Let's begin with the two partners. Our target is vitellogenin from Neoheterodontei, a yolk protein, and the stretch we work with may be just one domain of it. Target sequence: MAREFIAVNVWSKGLDQGVGNLFQSSLLNFPLDFTTLVKLSTALASANSSSASKVLELWSELPRYTEYLDRNSSQDIRPVQDDLIWQLTRDKTPYSAGDFRIPSGVYGQLITTGRKGELEVPIIQWEVPYNGWELLKGEIQELLYQVAKGAGMVSPVQIQRVTDVTLFVRAVCRSQPGAAEGLADIVSLLYMVIQR

The binder is a nanobody of 120 residues, and I number both chains sequentially, so these are not standard antibody numbers. Starting design: QVQLQESGGGLVQAGGSLRLSCAASGSVSNIFRLDWDRQAPGKQRELVATILRSKLIIYADSVKGRFTISRDNAKNTVYLQMNSLKPEDTAVYYCNAKASEDGKDVDDYWGQGTQVTVSS

Co-folded model of the target and the binder:
Amino acid sequence: MAREFIAVNVWSKGLDQGVGNLFQSSLLNFPLDFTTLVKLSTALASANSSSASKVLELWSELPRYTEYLDRNSSQDIRPVQDDLIWQLTRDKTPYSAGDFRIPSGVYGQLITTGRKGELEVPIIQWEVPYNGWELLKGEIQELLYQVAKGAGMVSPVQIQRVTDVTLFVRAVCRSQPGAAEGLADIVSLLYMVIQR
Amino acid sequence: QVQLQESGGGLVQAGGSLRLSCAASGSVSNIFRLDWDRQAPGKQRELVATILRSKLIIYADSVKGRFTISRDNAKNTVYLQMNSLKPEDTAVYYCNAKASEDGKDVDDYWGQGTQVTVSS
């Protein structure tokens, strides 16, 4: 199958080349390349049980919380080492929903080659005390909040994100039910909200 | 709970080398940051080196180029290779682990310390 061929290619070549590098980069840049990350994760998790196990392991270990460095976020950071390592000086709450916060004192790596649309905008990859599943839950909860708040209008982009997340969570639940237990409930609620 | 045990300290001549070890046990899966700190008599504790879950490494300016932090995940052990030692490096060296069970609260765990003494 095409998915099994892609999975064999990714795992045999490693994560520093080709599609494997795209997957690893999208994990590290969580949530900036969210669509790419989720679609690749779904494809790899659906290929076979060995590939699914590797996807689950990488989601546990690799994601950071990555954000564009803008005027507001630059007020609460200070340099630590060269131009590359910065430290957060105040707690950050990037989401309106849930308990997700980035505590003061965490370190982040500044990447000067980030892009936001056509503009080159630096990004910071924060070394947060969350595993990738906790990060995904935060992103899903924020998506639910935004969809529920949006004055009854759901954009095509939001519909696509809900679809992508639903497929990924279902693939994870088929492979390892305990890994995404709380996520399945939130995704079901998201689906109900967009049906209106 | 995380328990940390340092070893490898001792007395060494200036210019010499030592390798410190910090073995972690207990709930080690929640550790996202491992530090070496040091405290000389009458001075405040200072950060020497940090290794993060991502393998990102941070050194204090005073040790950069002379000290190397590394990690053996299979043994849950972090190392500090200290080369070109100076009398100013004399201190008790502490291992510190930062961990989080839920992602909400960060817990600090400290070892008992190991003495490093660098003679002229």

One thing to keep in mind throughout: every pose, contact and change in binding I describe is the output of a calculation, and none of it has been tested at the bench.

Here is how the starting design sits. Its CDR2 does much of the work. Binder residues L52, L56 and I58 lay greasy side chains against the target's I85, Y107 and E127, S54 hydrogen-bonds to target E127, and the backbones of I57 and Y59 hydrogen-bond to target Q81. From CDR1, F32 rests on target P129 and R33 on target Y107. From CDR3, V106 also meets P129, the backbone of G103 hydrogen-bonds to target Y130, and K104 pairs with target D99. Just outside the CDRs, K64 forms a salt bridge with target D82. So the surface is mixed: a greasy, aromatic middle with charges around it.

We change this design step by step, always building on the current lead. Try to call each one before I tell you.

## Variant 1: I58->R

In the middle of CDR2, we swap isoleucine for arginine. This edit is predicted to impair binding badly, and the starting design remains the current lead. I58 sits against target I85 and Y107, one greasy residue and one aromatic. With arginine there, the model finds no placement it can stand behind, so we have no new contacts to read. A likely reason is that a charged side chain is a poor replacement for a greasy one beside I85.

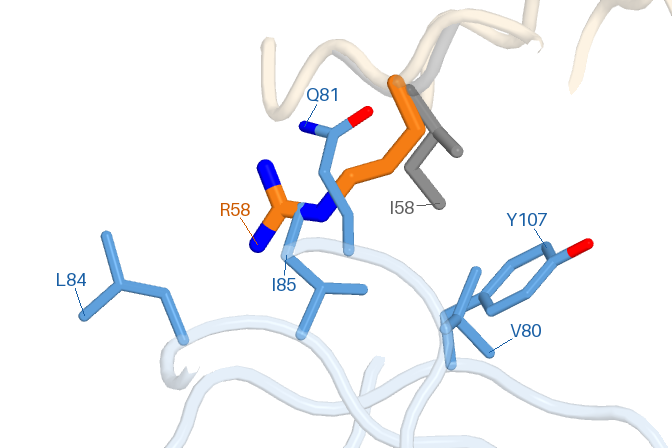
I58->R, with the variant laid onto the earlier design's pose: old side chain gray, new one orange, and target residues V80, Q81, L84, I85 and Y107 blue. Here and below, any dashes link polar atoms that lie close in one sampled model; a bond that most other predictions lack is treated as absent in the text.

## Variant 2: L52->Y

Still in CDR2, leucine becomes tyrosine. Predicted affinity stays about where it was, so the edit is not carried forward. L52 touches target Y107 and E127, and Y52 touches the same pair. Around it, L56 picks up contact with target E127, while the backbone hydrogen bond from I57 to target Q81 disappears. The simplest reading is that a large side chain of either kind can cover this spot.

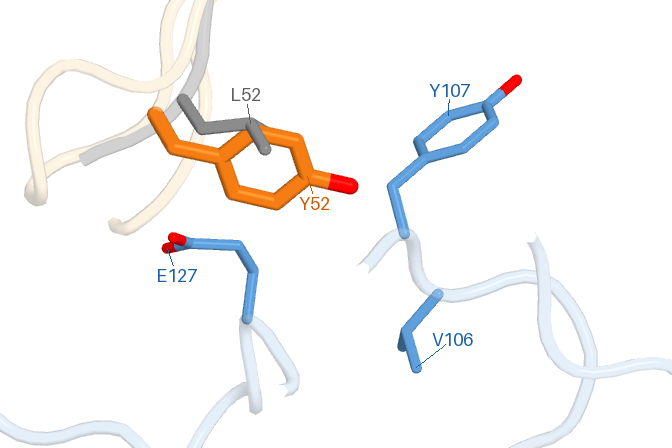
L52->Y beside target residues V106, Y107 and E127.

## Variant 3: S54->Q

Here a small polar residue gives way to a longer polar one. Predicted affinity is far lower, and the current lead stands. In the lead, S54 hydrogen-bonds to target E127. Glutamine could in principle hydrogen-bond too, yet the model offers no reliable pose for it. Polarity is kept and size is not, so the extra length is perhaps what this position cannot accommodate.

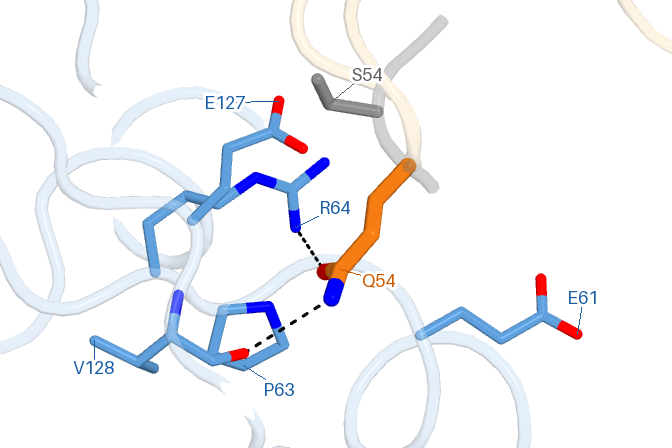
S54->Q near target residues E61, P63, R64, E127 and V128.

## Variant 4: F32->M

Now to CDR1, where phenylalanine becomes methionine. The edit is expected to hurt binding, and we leave it behind. F32 lies against target P129. Methionine is also greasy, but it has no ring, and its pose can't be trusted. One inference is that P129 prefers an aromatic partner to a merely greasy one.

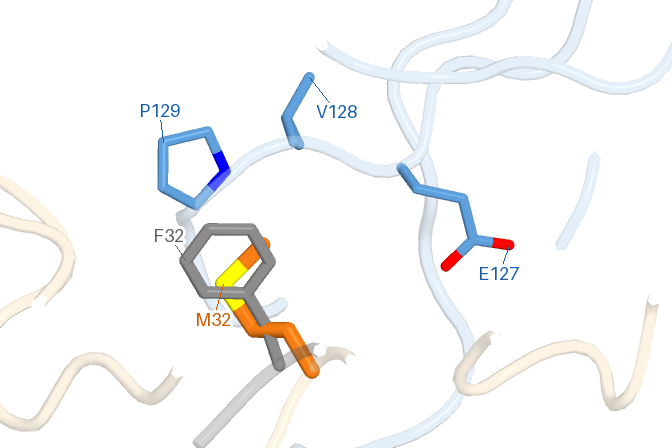
F32->M facing target residues E127, V128 and P129.

## Variant 5: L56->R

Back in CDR2, leucine is traded for arginine. This one comes out level with the current lead, which therefore stays unchanged. That may surprise you after I58->R, but the surroundings differ. L56 touches target I85; R56 touches L84 and I85 and adds a hydrogen bond to target Q109. Nearby, binder R53 gains hydrogen bonds to target E127, V128 and Y130. For all those extra contacts, no gain in affinity is predicted, and the contacts don't tell us why.

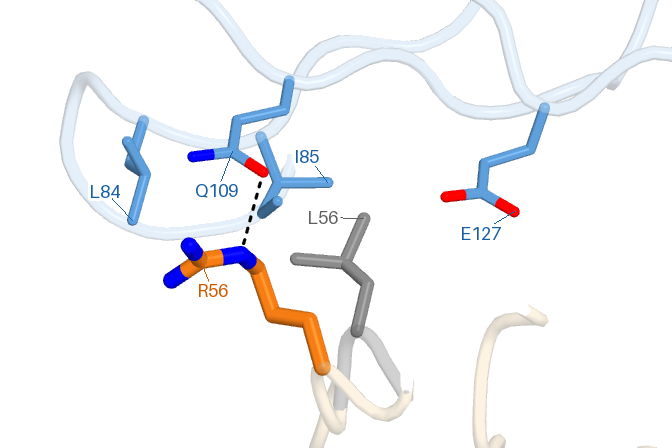
L56->R among target residues L84, I85, Q109 and E127.

## Variant 6: R33->L

In CDR1, a charged arginine becomes a greasy leucine. Binding is predicted to be impaired, and the current lead holds. R33 rests on the aromatic side chain of target Y107. L33 has similar reach into the world of greasy contacts but no polar group, and the model gives no dependable pose. Losing that polarity may be what costs us here.

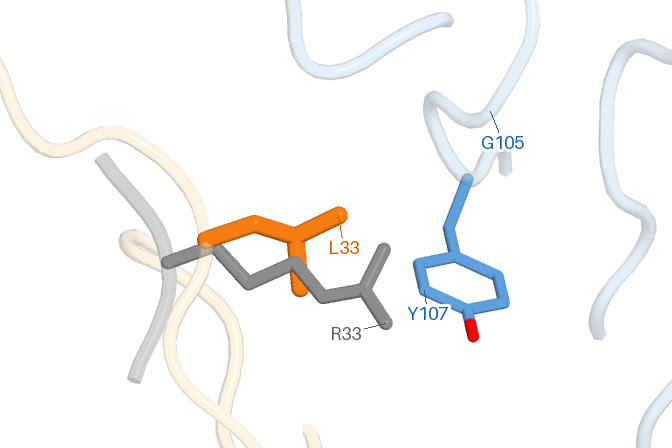
R33->L next to target residues G105 and Y107.

## Variant 7: R53->Y

This edit, in CDR2, replaces arginine with tyrosine. Predicted affinity is lower, so R53 stays. In the current lead, R53 makes only light contact, grazing target E61, R64, E127, Y130 and N131. No trustworthy pose emerges for Y53. With two acidic residues close by, E61 and E127, a positive charge may be worth more than a ring.

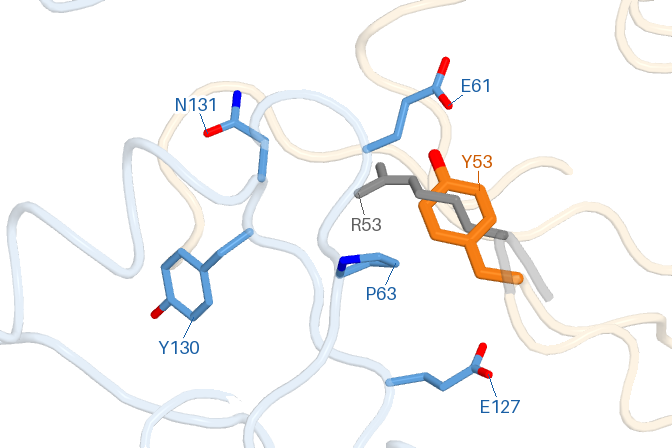
R53->Y near target residues E61, P63, E127, Y130 and N131.

## Variant 8: R33->G/I58->L

Two edits at once: CDR1 loses its arginine side chain to glycine, and CDR2 swaps one greasy residue for another of the same size. Together they are predicted to diminish binding sharply, and neither is kept. In the lead, R33 covers target Y107, and I58 covers Y107 as well as I85. Neither new residue has a pose we can rely on. Glycine leaves nothing to cover Y107 with, which is a plausible part of the loss, but the pair was tried only together, so we can't divide the blame.

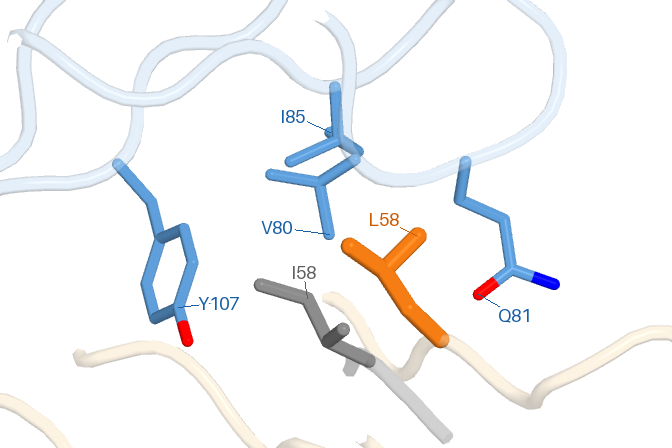
The I58->L half of the pair, with target residues V80, Q81, I85 and Y107.

## Variant 9: R53->G

We return to R53 and this time remove the side chain altogether. The edit is expected to hurt, and the current lead is still the starting design. R53 touches its target neighbours only lightly, yet taking it away, like replacing it with tyrosine, comes at a predicted cost. The model has no firm pose for G53. The inference is that the arginine contributes more than its faint contacts suggest.

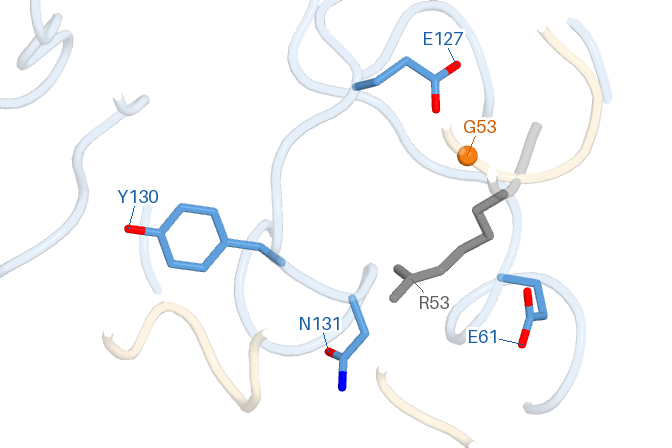
R53->G, with the variant laid onto the earlier design's pose, near target residues E61, E127, Y130 and N131.

## Variant 10: F32->Y

In CDR1, phenylalanine becomes tyrosine: same ring, one added hydroxyl. Predicted affinity is higher, and this variant becomes the current lead. Y32 lies against target P129 just as F32 does. The visible difference is next door, where the side chain of binder R53 now hydrogen-bonds to the backbone of target V128 and Y130, though it also sits close to target R64, a like charge. Keeping the ring fits with methionine's poor showing here, and the new R53 bonds may account for some of the gain.

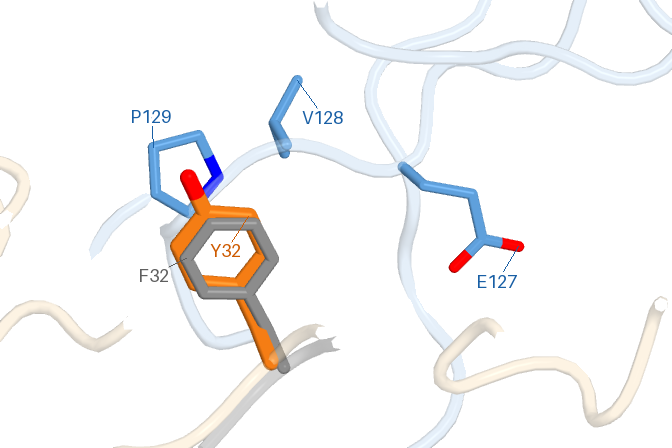
F32->Y against target residues E127, V128 and P129.

## Variant 11: R33->Q

We start from the lead with Y32 and turn arginine 33 into glutamine. This is predicted to improve binding, so Q33 joins Y32 in the current lead. The listed contact does not change: Q33 touches target Y107, as R33 does. What changes is the charge, while a polar side chain remains. Set beside the greasy L33, this suggests that the position likes polarity but does not need a positive charge.

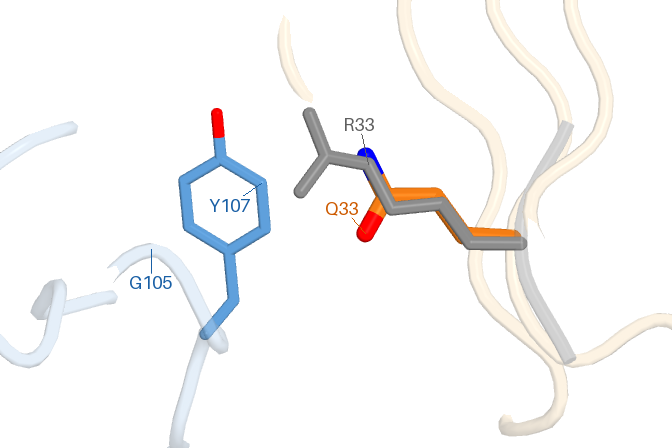
R33->Q beside target residues G105 and Y107.

## Variant 12: R53->N

Here is R53 once more, now replaced by a shorter, uncharged polar residue. The edit is predicted to impair binding, and R53 survives again. In the current lead, its side chain hydrogen-bonds to the backbone of target V128 and Y130, despite its closeness to R64. N53 merely brushes E127. Asparagine is polar, but it is probably too short to replace those bonds.

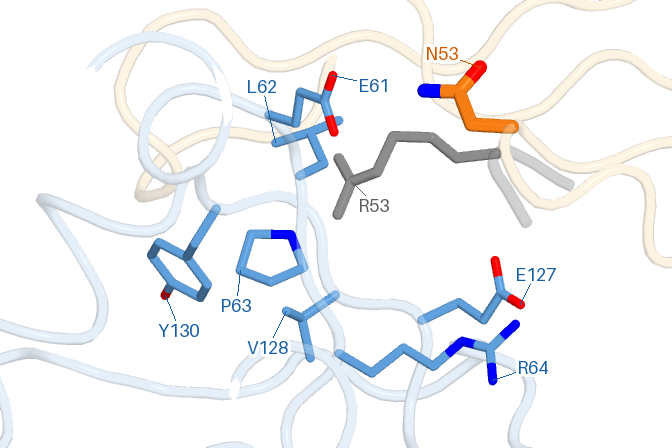
R53->N among target residues E61, L62, P63, R64, E127, V128 and Y130.

## Variant 13: D102->E/G103->P

On to CDR3, with a slightly longer acid at 102 and a proline at 103. Predicted affinity barely moves, and the lead with Y32 and Q33 is retained. D102 only skims target Y130 and E134; E102 ends up near E134, acid beside acid. G103 gives a backbone hydrogen bond to target Y130, while P103 holds no lasting contact. R53 also loses its bond to the backbone of V128. On contacts alone we might expect a loss, and they don't explain why none is predicted.

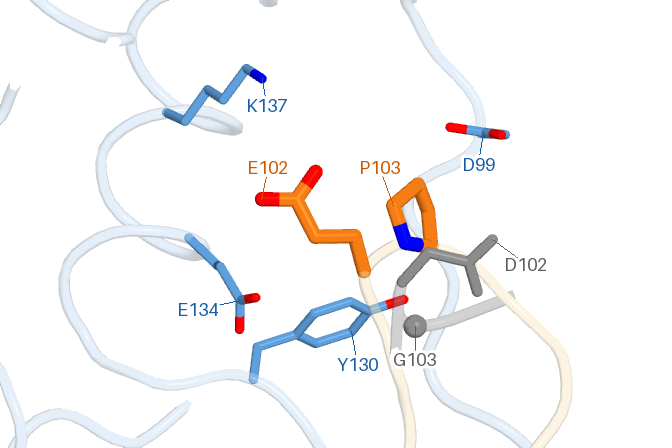
G103->P and D102->E, with the old binder laid onto the new pose, near target residues D99, Y130, E134 and K137.

## Variant 14: I58->V/E101->K

This pair trims isoleucine to valine in CDR2 and reverses a charge in CDR3. The result is roughly a tie, and the current lead carries on without either edit. I58 touches target V80, I85 and Y107; V58 keeps the last two and lets go of V80. At 101, both the old acid and the new lysine only graze target E134. Valine is still greasy, which may be why little changes, though with two edits together one could be masking the other.

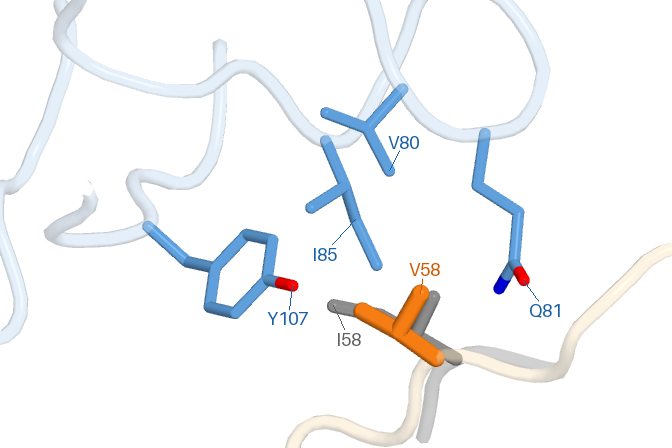
The I58->V half of the pair, with target residues V80, Q81, I85 and Y107.

## Variant 15: N30->R/G103->F

Last pair: an arginine goes into CDR1 and a phenylalanine into CDR3. Together they are predicted to boost binding, and both enter the lead. N30 has no steady partner on the target, whereas R30 forms a salt bridge with target E134. G103 offers its backbone hydrogen bond to Y130; F103 instead lays its ring against target D99, F100, Y130 and E134. Opposite charges in one place and a new aromatic contact in the other both make sense as sources of the gain, but we can't say how much each contributes.

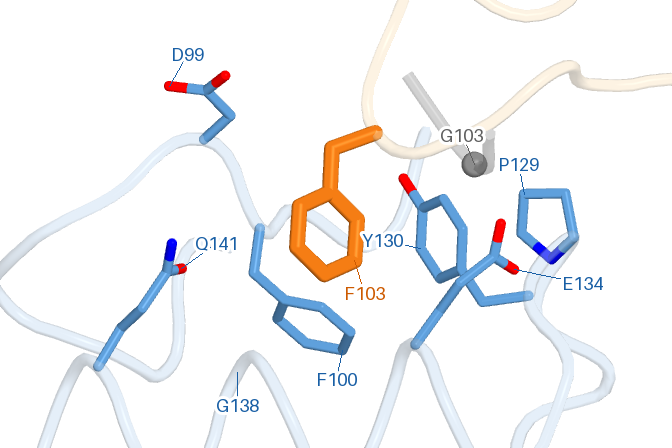
The G103->F half of the pair, with target residues D99, F100, P129, Y130, E134, G138 and Q141.

## Where we end up

That last variant is the best design overall. It carries four changes from the start, N30->R, F32->Y, R33->Q and G103->F, and its predicted affinity is far higher than the starting design's. The modelled interface deserves moderate confidence. Final design: QVQLQESGGGLVQAGGSLRLSCAASGSVSRIYQLDWDRQAPGKQRELVATILRSKLIIYADSVKGRFTISRDNAKNTVYLQMNSLKPEDTAVYYCNAKASEDFKDVDDYWGQGTQVTVSS

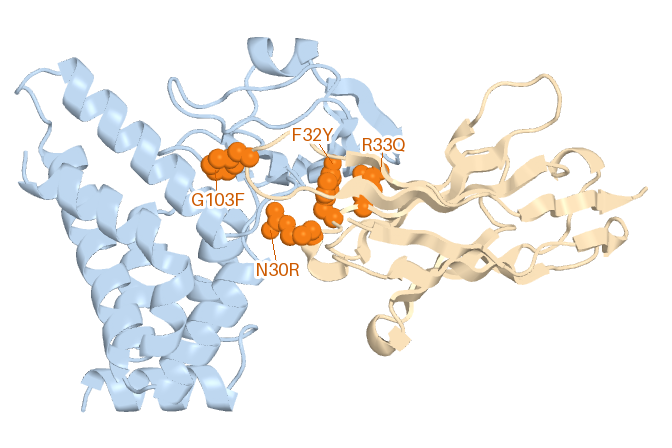
The whole final complex, with the target pale blue, the binder pale orange, and the side chains that differ from the start shown as orange spheres.

## What this target wants

So what do the predictions favor? In CDR2, keep position 58 greasy, facing V80, I85 and Y107. Arginine there looks very costly, valine looks tolerable, and leucine remains unclear because it came with another edit. Keep serine at 54, by E127; the longer glutamine fares badly. Keep arginine at 53, where tyrosine, glycine and asparagine are all predicted to be worse. Positions 52 and 56 are more forgiving: tyrosine and arginine, respectively, change little.

In CDR1, position 32 wants an aromatic ring against P129, with tyrosine favored over phenylalanine and methionine disfavored. Position 33, against Y107, favors polar, uncharged glutamine over arginine, and leucine looks like a step down. Arginine at 30 can reach the acidic E134, and in CDR3 phenylalanine at 103 can cover the patch around F100 and Y130. Those two are favored as a pair, not proven singly.

What should you avoid? Above all, charge at 58, extra length at 54, and the loss of the arginine at 53. And don't simply count contacts: arginine at 56 adds several with no predicted gain, while glutamine at 33 keeps the same listed contact and is still predicted to bind better.